Changing a minibinder against dicarbonyl/L-xylulose reductase

The starting design was a 75-residue minibinder that lay against dicarbonyl/L-xylulose reductase using a helix, a strand and the loops nearby. All structures and binding outcomes described here were computed, and none was measured.

Target sequence: MALHFMFHSENVQLWFGVRIVARGMKARGSGGSIVNVSSQASQCAIRDLAVYCATKGALDMLTKGMALELGPHQIRVNSVNPTVVMTERGRLAWSQSEKAKTMMARVPLGRFAEVEDIVNSILFLLSDKSNMTNGVTLPVDGGFLAC

Starting binder sequence: FFFFSSDDDDDEDELVEKMKKFIDEEDLDIPEEYVKLLAKALKKGAVDSSSDKVGIFISPDPILGPMLTIVRRRN

Structure prediction before any mutation:
């Protein structure tokens, strides 16, 4: 499959798994909410991860495009954009990584998010409490992207 | 792609293991942190939305890389 062909969305089949999900929800006709897991890297580059950053940037725009197109079907589409998510193993890796230390120094809250922090934002975006929130790429990053 | 649903009887640990198996079989570059995040989101989402279906999609994509998506579908 040629890359040129894959970037044309209007008149070609696209290999976007999330569009398959959306098609099923449209066919059902009862609405819903879709939350993509993106990254702060969609909006602020990380050294040595240019391709990763580019894919997350594209995912942010896909989120917005789907929000535009699926809104008439009462389907909201948003993303969460975390920086570093702390697990038990992630804490150990943090203590051994200069890249992670450099990133933490730029976080206004002075700490990386826990799994629960990201989950809570996802649940908000899935819930009826966010019924007018659509097409947002929500940083869950302790303020990393604010500066 | 691979789909996990709130209708499944798996507990969180069982779900994590199933996701890890799929990720390994498909050679996807997905951090372990996100596997745990997705499993927890599914289980908590199922409780909060008892009548709606909640699901996780993990899909390889030749342009976007591995995509991680959580979905709530109204009844």
């Amino acid at each position: 499959m040629a890359l040129h062909f894959m970037f044309h969305s209007e008149n070609v089949q696209l290999w976007f798994g999330v569009r398959i999900v959306a098609r099923g929800m449209k066919a059902r006709g009862s609405g819903g909410s879709i939350v993509n897991v993106s990254s702060q890297a969609s909006q602020c580059a990380i050294r040595d991860l240019a391709v990763y950053c580019a894919t997350k940037g594209a995912l942010d725009m896909l989120t917005k495009g789907m929000a535009l197109e699926l809104g008439p079907h009462q389907i909201r589409v948003n993303s969460v954009n975390p920086t570093v998510v702390m697990t038990e193993r992630g804490r150990l890796a943090w203590s051994q990584s200069e890249k992670a230390k450099t990133m933490m120094a730029r976080v206004p809250l002075g700490r990386f998010a826990e799994v629960e922090d990201i989950v809570n934002s996802i649940l908000f975006l899935l819930s009826d409490k966010s019924n007018m929130t659509n097409g947002v790429t929500l940083p869950v990053d302790g303020g990393f992207l604010a500066c | 792609f691979f789909f996990f649903s709130s209708d499944d009887d798996d507990d969180e640990d069982e779900l994590v293991e199933k996701m890890k198996k799929f990720i390994d079989e498909e050679d996807l570059d997905i951090p372990e942190e996100y596997v745990k995040l997705l499993a927890k989101a599914l289980k908590k989402g199922a409780v909060d939305s008892s009548s709606d279906k909640v699901g996780i999609f993990i899909s390889p994509d030749p342009i976007l890389g591995p995509m991680l998506t959580i979905v709530r579908r109204r009844n």

The binder's third strand paired with a target strand, with backbone hydrogen bonds from binder L68, I70 and R72 to target V37, V35 and S33. Its second helix rested on a largely hydrophobic patch that included target V115, I118, V119, I122 and L123. Each mutant was made from the running best, initially this design, and compared with it.

Changing L to F at position 68 made predicted binding weaker. Both residues made the backbone hydrogen bond to target V37 and packed against it, so the contacts do not explain the loss. The rigid ring may have fitted this spot less well than leucine.

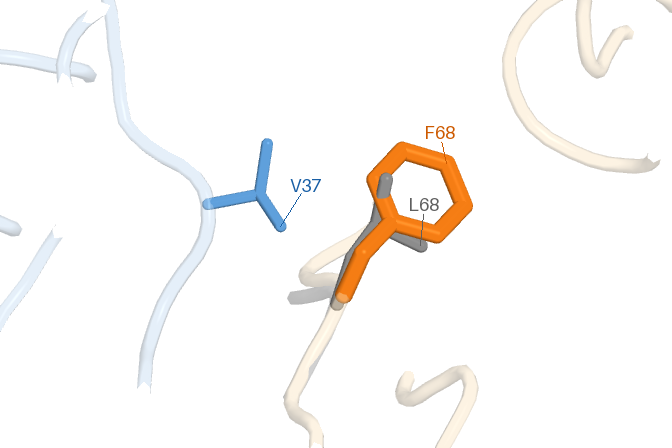
L to F at position 68 beside target V37, with the old side chain in gray, the new one in orange and target residues in blue. The close-ups each come from a single predicted structure, whose polar contacts are dashed; the description keeps to bonds found in a majority of the models.

A mutant combining L to K at position 37 with R to N at position 72 was predicted to bind far worse. In the helix, leucine had packed on target I118 and I122, whereas lysine turned to V115 and formed a salt bridge with E116, contacts that binder K40 lost. In the strand, asparagine kept the hydrogen bonds but lost the salt bridge to target D128. Giving up either the hydrophobic packing or that charge pair could have been costly.

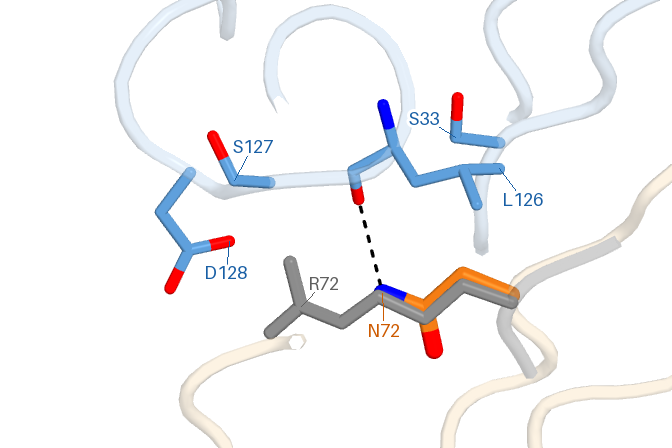
R to N at position 72, with target S33, L126, S127 and D128.

With A to L at position 41 and D to W at position 61, the modelled interaction became much weaker. The pose shifted. The helix alanine had sat against target I122, but leucine met L123, and binder L37 came away from target I118 and I122. In the loop, aspartate had only grazed target W15, F16 and G17, while tryptophan packed on E10 and T55. Either larger side chain might have displaced the binder.

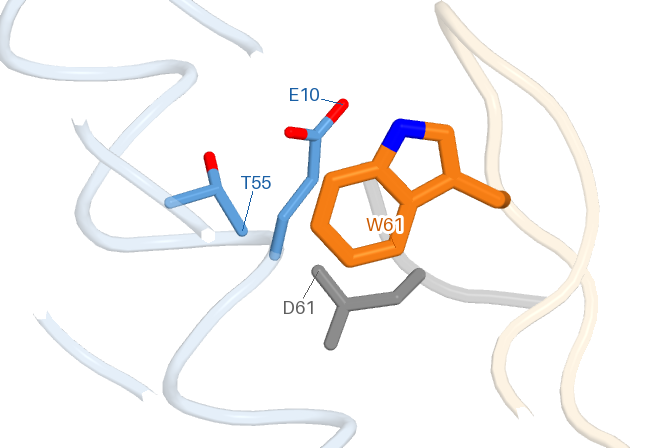
D to W at position 61 with target E10 and T55, the old binder overlaid on the new pose.

The mutant with L to Y at position 64 was predicted to bind worse. This loop leucine had packed against target F16 and A58, whereas tyrosine merely brushed T55. Binder M67 gained a contact with target L14, but that apparently did not replace a well-seated aliphatic side chain.

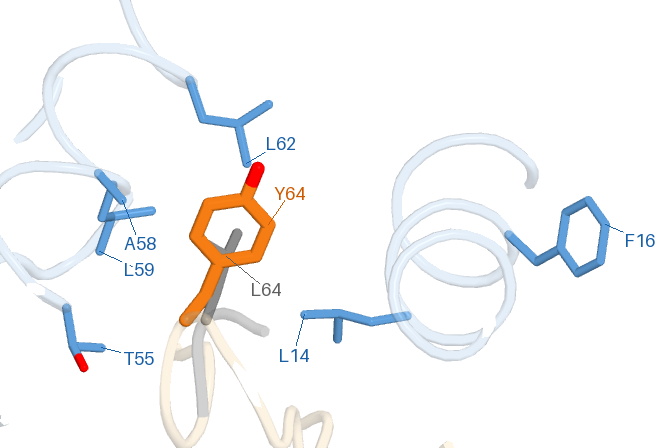
L to Y at position 64, with target residues including F16, T55 and A58.

Predicted binding was stronger with L to I at position 37. Isoleucine kept the contact with target I118 and exchanged I122 for V85 and V115, while binder K36 also came to rest on V115. Isoleucine branches closer to the backbone than leucine, a shape that probably suited this valine-rich patch. The change was carried forward in the new running best.

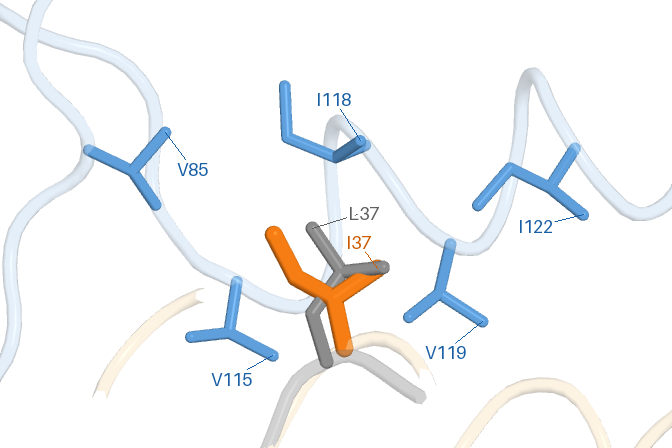
L to I at position 37, with target V85, V115, I118, V119 and I122.

Swapping I to L at position 70 left predicted binding about the same. Both strand residues hydrogen-bonded to the backbone of target V35 and packed on I122 and L126. This site seemed indifferent to where the side chain branched, and the running best kept isoleucine.

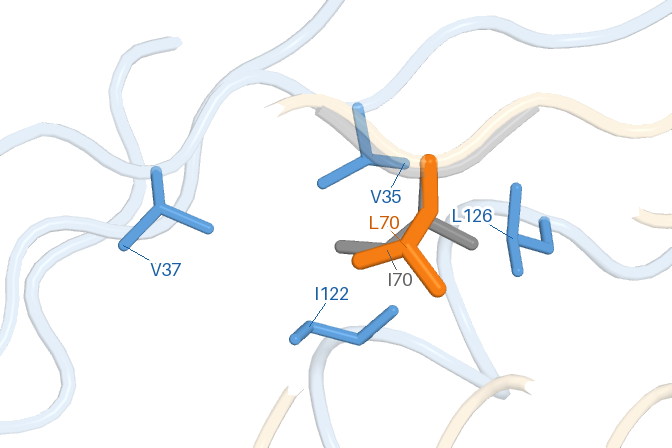
I to L at position 70, with target V35, V37, I122 and L126.

Together, R to Q at position 73 and R to K at position 74 made little difference to the modelled interaction. Glutamine removed a positive charge near target R28 at the end of the binder's strand, and packed on M25 and R28. In the following loop, lysine preserved the backbone hydrogen bonds and the salt bridge to target D128. Relieving the apparent repulsion brought no net gain in this pair, and neither change was kept.

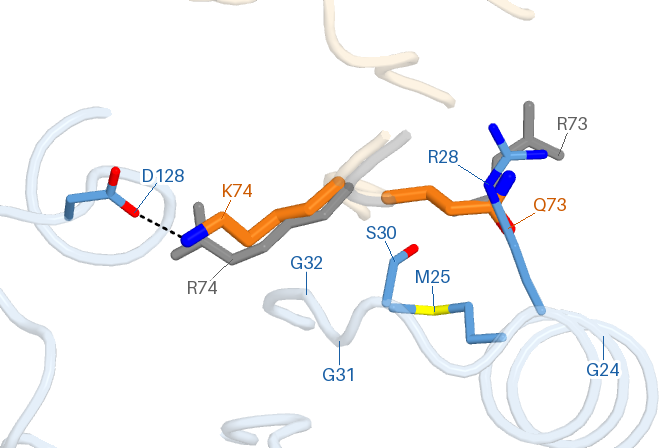
R to Q at position 73 and R to K at position 74, with target residues including M25, R28, S30, G31 and D128.

The mutant with N to S at position 75 was predicted to bind about as well as the running best. Both small polar residues, at the binder's C terminus, only skimmed target R28 and S30, so there was probably little to gain or lose. Asparagine stayed.

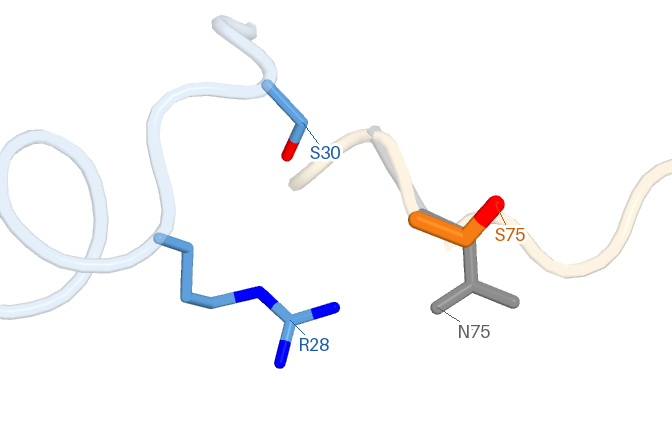
N to S at position 75, with target R28 and S30.

Combining F to M at position 1 with D to I at position 10 made the modelled interaction stronger. Methionine, like phenylalanine, hardly reached target G17, and neither residue at loop position 10 made steady contact with the target. Elsewhere, binder A41 eased off target I122. These contacts do not explain the gain, and neither change can be credited alone. Both joined I37 in the running best.

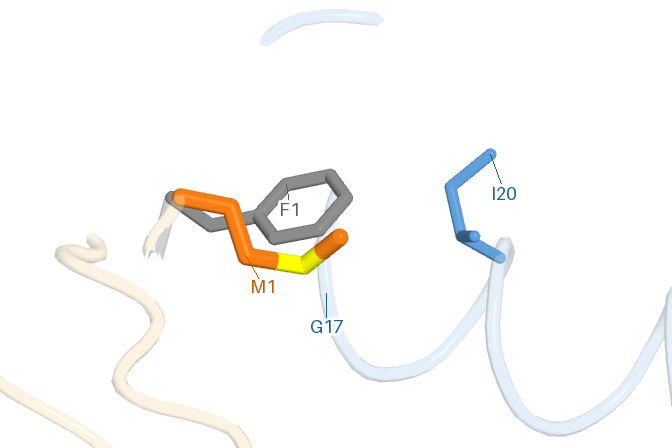
F to M at position 1, with target G17 and I20.

Predicted binding was far weaker with A to Y at position 41. Alanine had lain lightly against target V119, I122 and L123. Tyrosine packed on V119 and L123, but other helix contacts rearranged: binder I37 lost target I118, binder K36 lost V115, and binder E33 moved from V85 toward T87 and E88. The ring probably wedged the helix out of its seat, which would also fit the earlier mutant carrying leucine here.

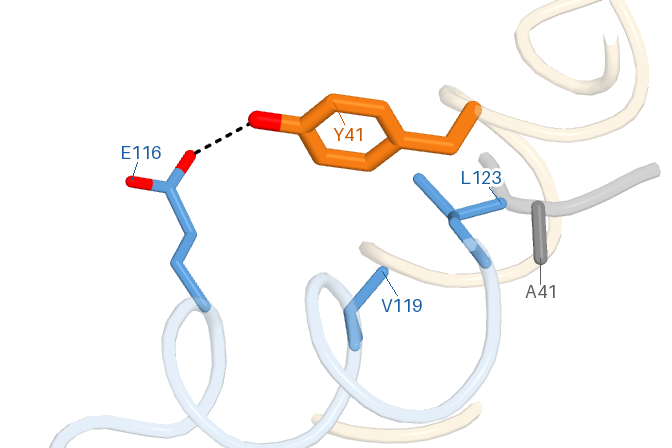
A to Y at position 41 with target E116, V119 and L123, the old binder overlaid on the new pose.

A mutant carrying E to Q at position 33 and I to V at position 63 showed essentially unchanged predicted binding. Glutamine packed on target V85 as glutamate had, suggesting that the charge at this helix position mattered little. The shorter valine in the loop lost target L14 and only grazed T55. The running best took neither change.

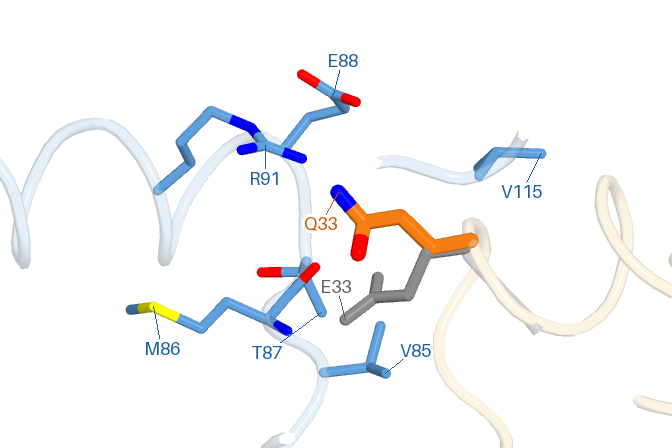
E to Q at position 33, with target residues including V85, T87 and E88.

The modelled interaction weakened with D to E at position 48 and L to R at position 64. Either acid at helix position 48 scarcely touched target L123. Arginine gave up leucine's packing on target A58 for a contact with W15 and a backbone hydrogen bond to T55, and binder I63 lost target L14. Position 64 is the likelier cause, since tyrosine there had also lost A58, but arginine was not tried alone.

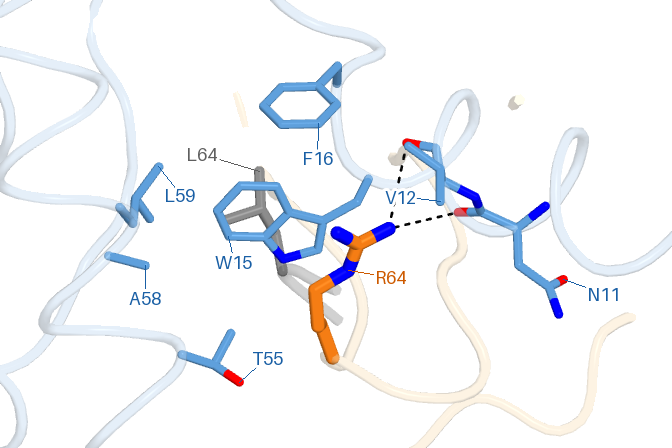
L to R at position 64, with target residues including W15, T55 and A58.

Pairing S to A at position 59 with I to F at position 70 gave much weaker predicted binding. In the binder's second strand, alanine lost serine's faint contact with target G17. Phenylalanine kept the hydrogen bond to target V35 and the packing on I122 and L126, and also reached V37. The contacts offer no clear explanation, though the ring may have crowded a site that accepted isoleucine or leucine.

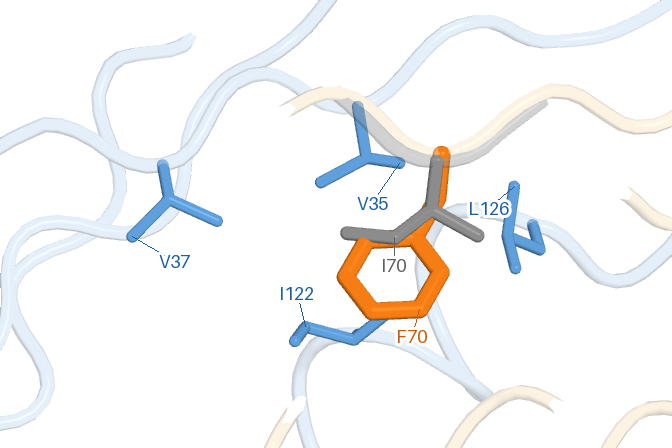
I to F at position 70, with target V35, V37, I122 and L126.

With S to L at position 59 and R to P at position 74, predicted binding held about level. Leucine packed on target G17 and V18, where serine had made little contact. Proline, lacking both a charge and a backbone NH, lost the salt bridge to target D128 and the hydrogen bonds to S30 and G31, but gained a backbone hydrogen bond to R28. Gains and losses may have cancelled, or neither site mattered much. The pair was not carried forward.

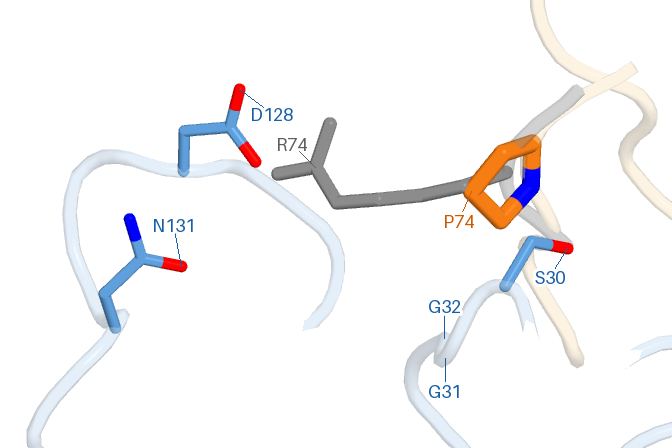
R to P at position 74, with target S30, G31, G32, D128 and N131.

On its own, R to K at position 74 had no appreciable effect on predicted binding. Lysine reproduced arginine's contacts with target S30 and G31 and its salt bridge to D128, as might be expected of another long, positive side chain. The running best kept arginine.

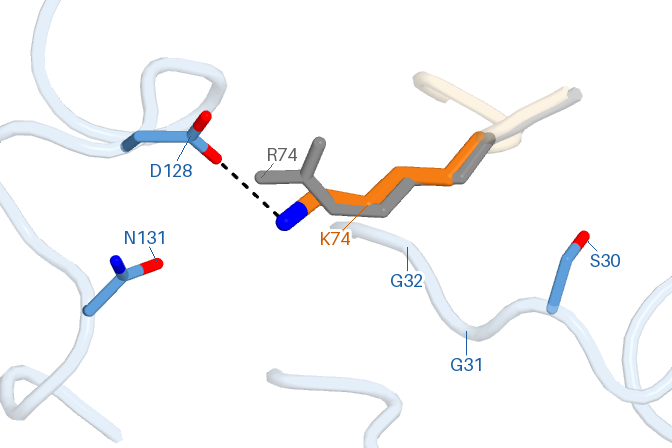
R to K at position 74, with target S30, G31, G32, D128 and N131.

The mutant with I to E at position 10 and I to L at position 37 was predicted to bind far worse. Position 10 still made no steady contact. Isoleucine at 37 had packed on target V85, V115, I118 and V119, whereas leucine went back to I118 and I122, and binder E33 and K36 lost target V85 and V115. This agreed with the earlier preference for isoleucine, although restoring a negative charge at position 10 may also have contributed.

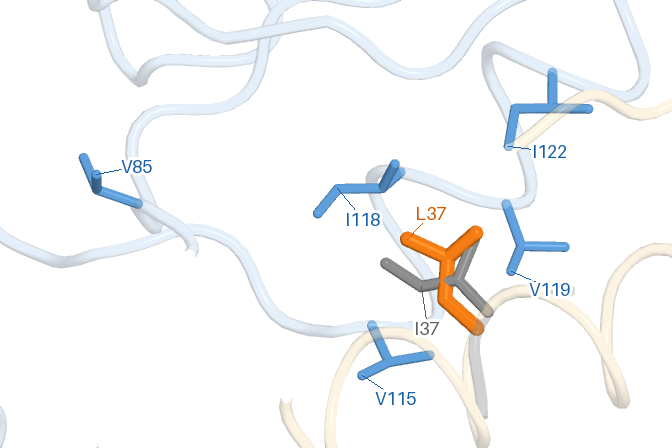
I to L at position 37, with target V85, V115, I118, V119 and I122.

The best design overall carried F to M at position 1, D to I at position 10 and L to I at position 37. It was predicted to bind far better than the start, and its interface was modelled with confidence.

Final binder sequence: MFFFSSDDDIDEDELVEKMKKFIDEEDLDIPEEYVKILAKALKKGAVDSSSDKVGIFISPDPILGPMLTIVRRRN

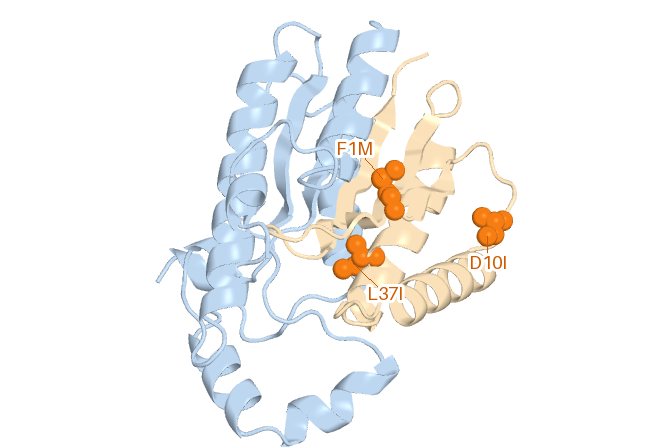
The whole final complex, with the target in pale blue, the binder in pale orange and the side chains that differ from the start as orange spheres.

For this target, the predictions favor a binder whose strand pairs with target S33, V35 and V37 while a helix lies close against the neighboring hydrophobic patch. In the helix, they favor isoleucine at position 37, facing target V85, V115, I118 and V119, and a small residue such as alanine at 41. In the strand, they favor leucine at 68 and isoleucine or leucine at 70, against target I122 and L126. Arginine at 72, paired with target D128, looks worth keeping, though it was never changed alone. Loop position 64 did best with leucine against target A58. Methionine at 1 and isoleucine at 10 were favored as a pair for unclear reasons, while binder positions 33, 63 and 73 to 75 tolerated the changes tried. The predictions argue against bulk at 41, aromatic rings at 64, 68 and probably 70, and, less certainly, positive charges in place of the hydrophobic residues at 37 and 64.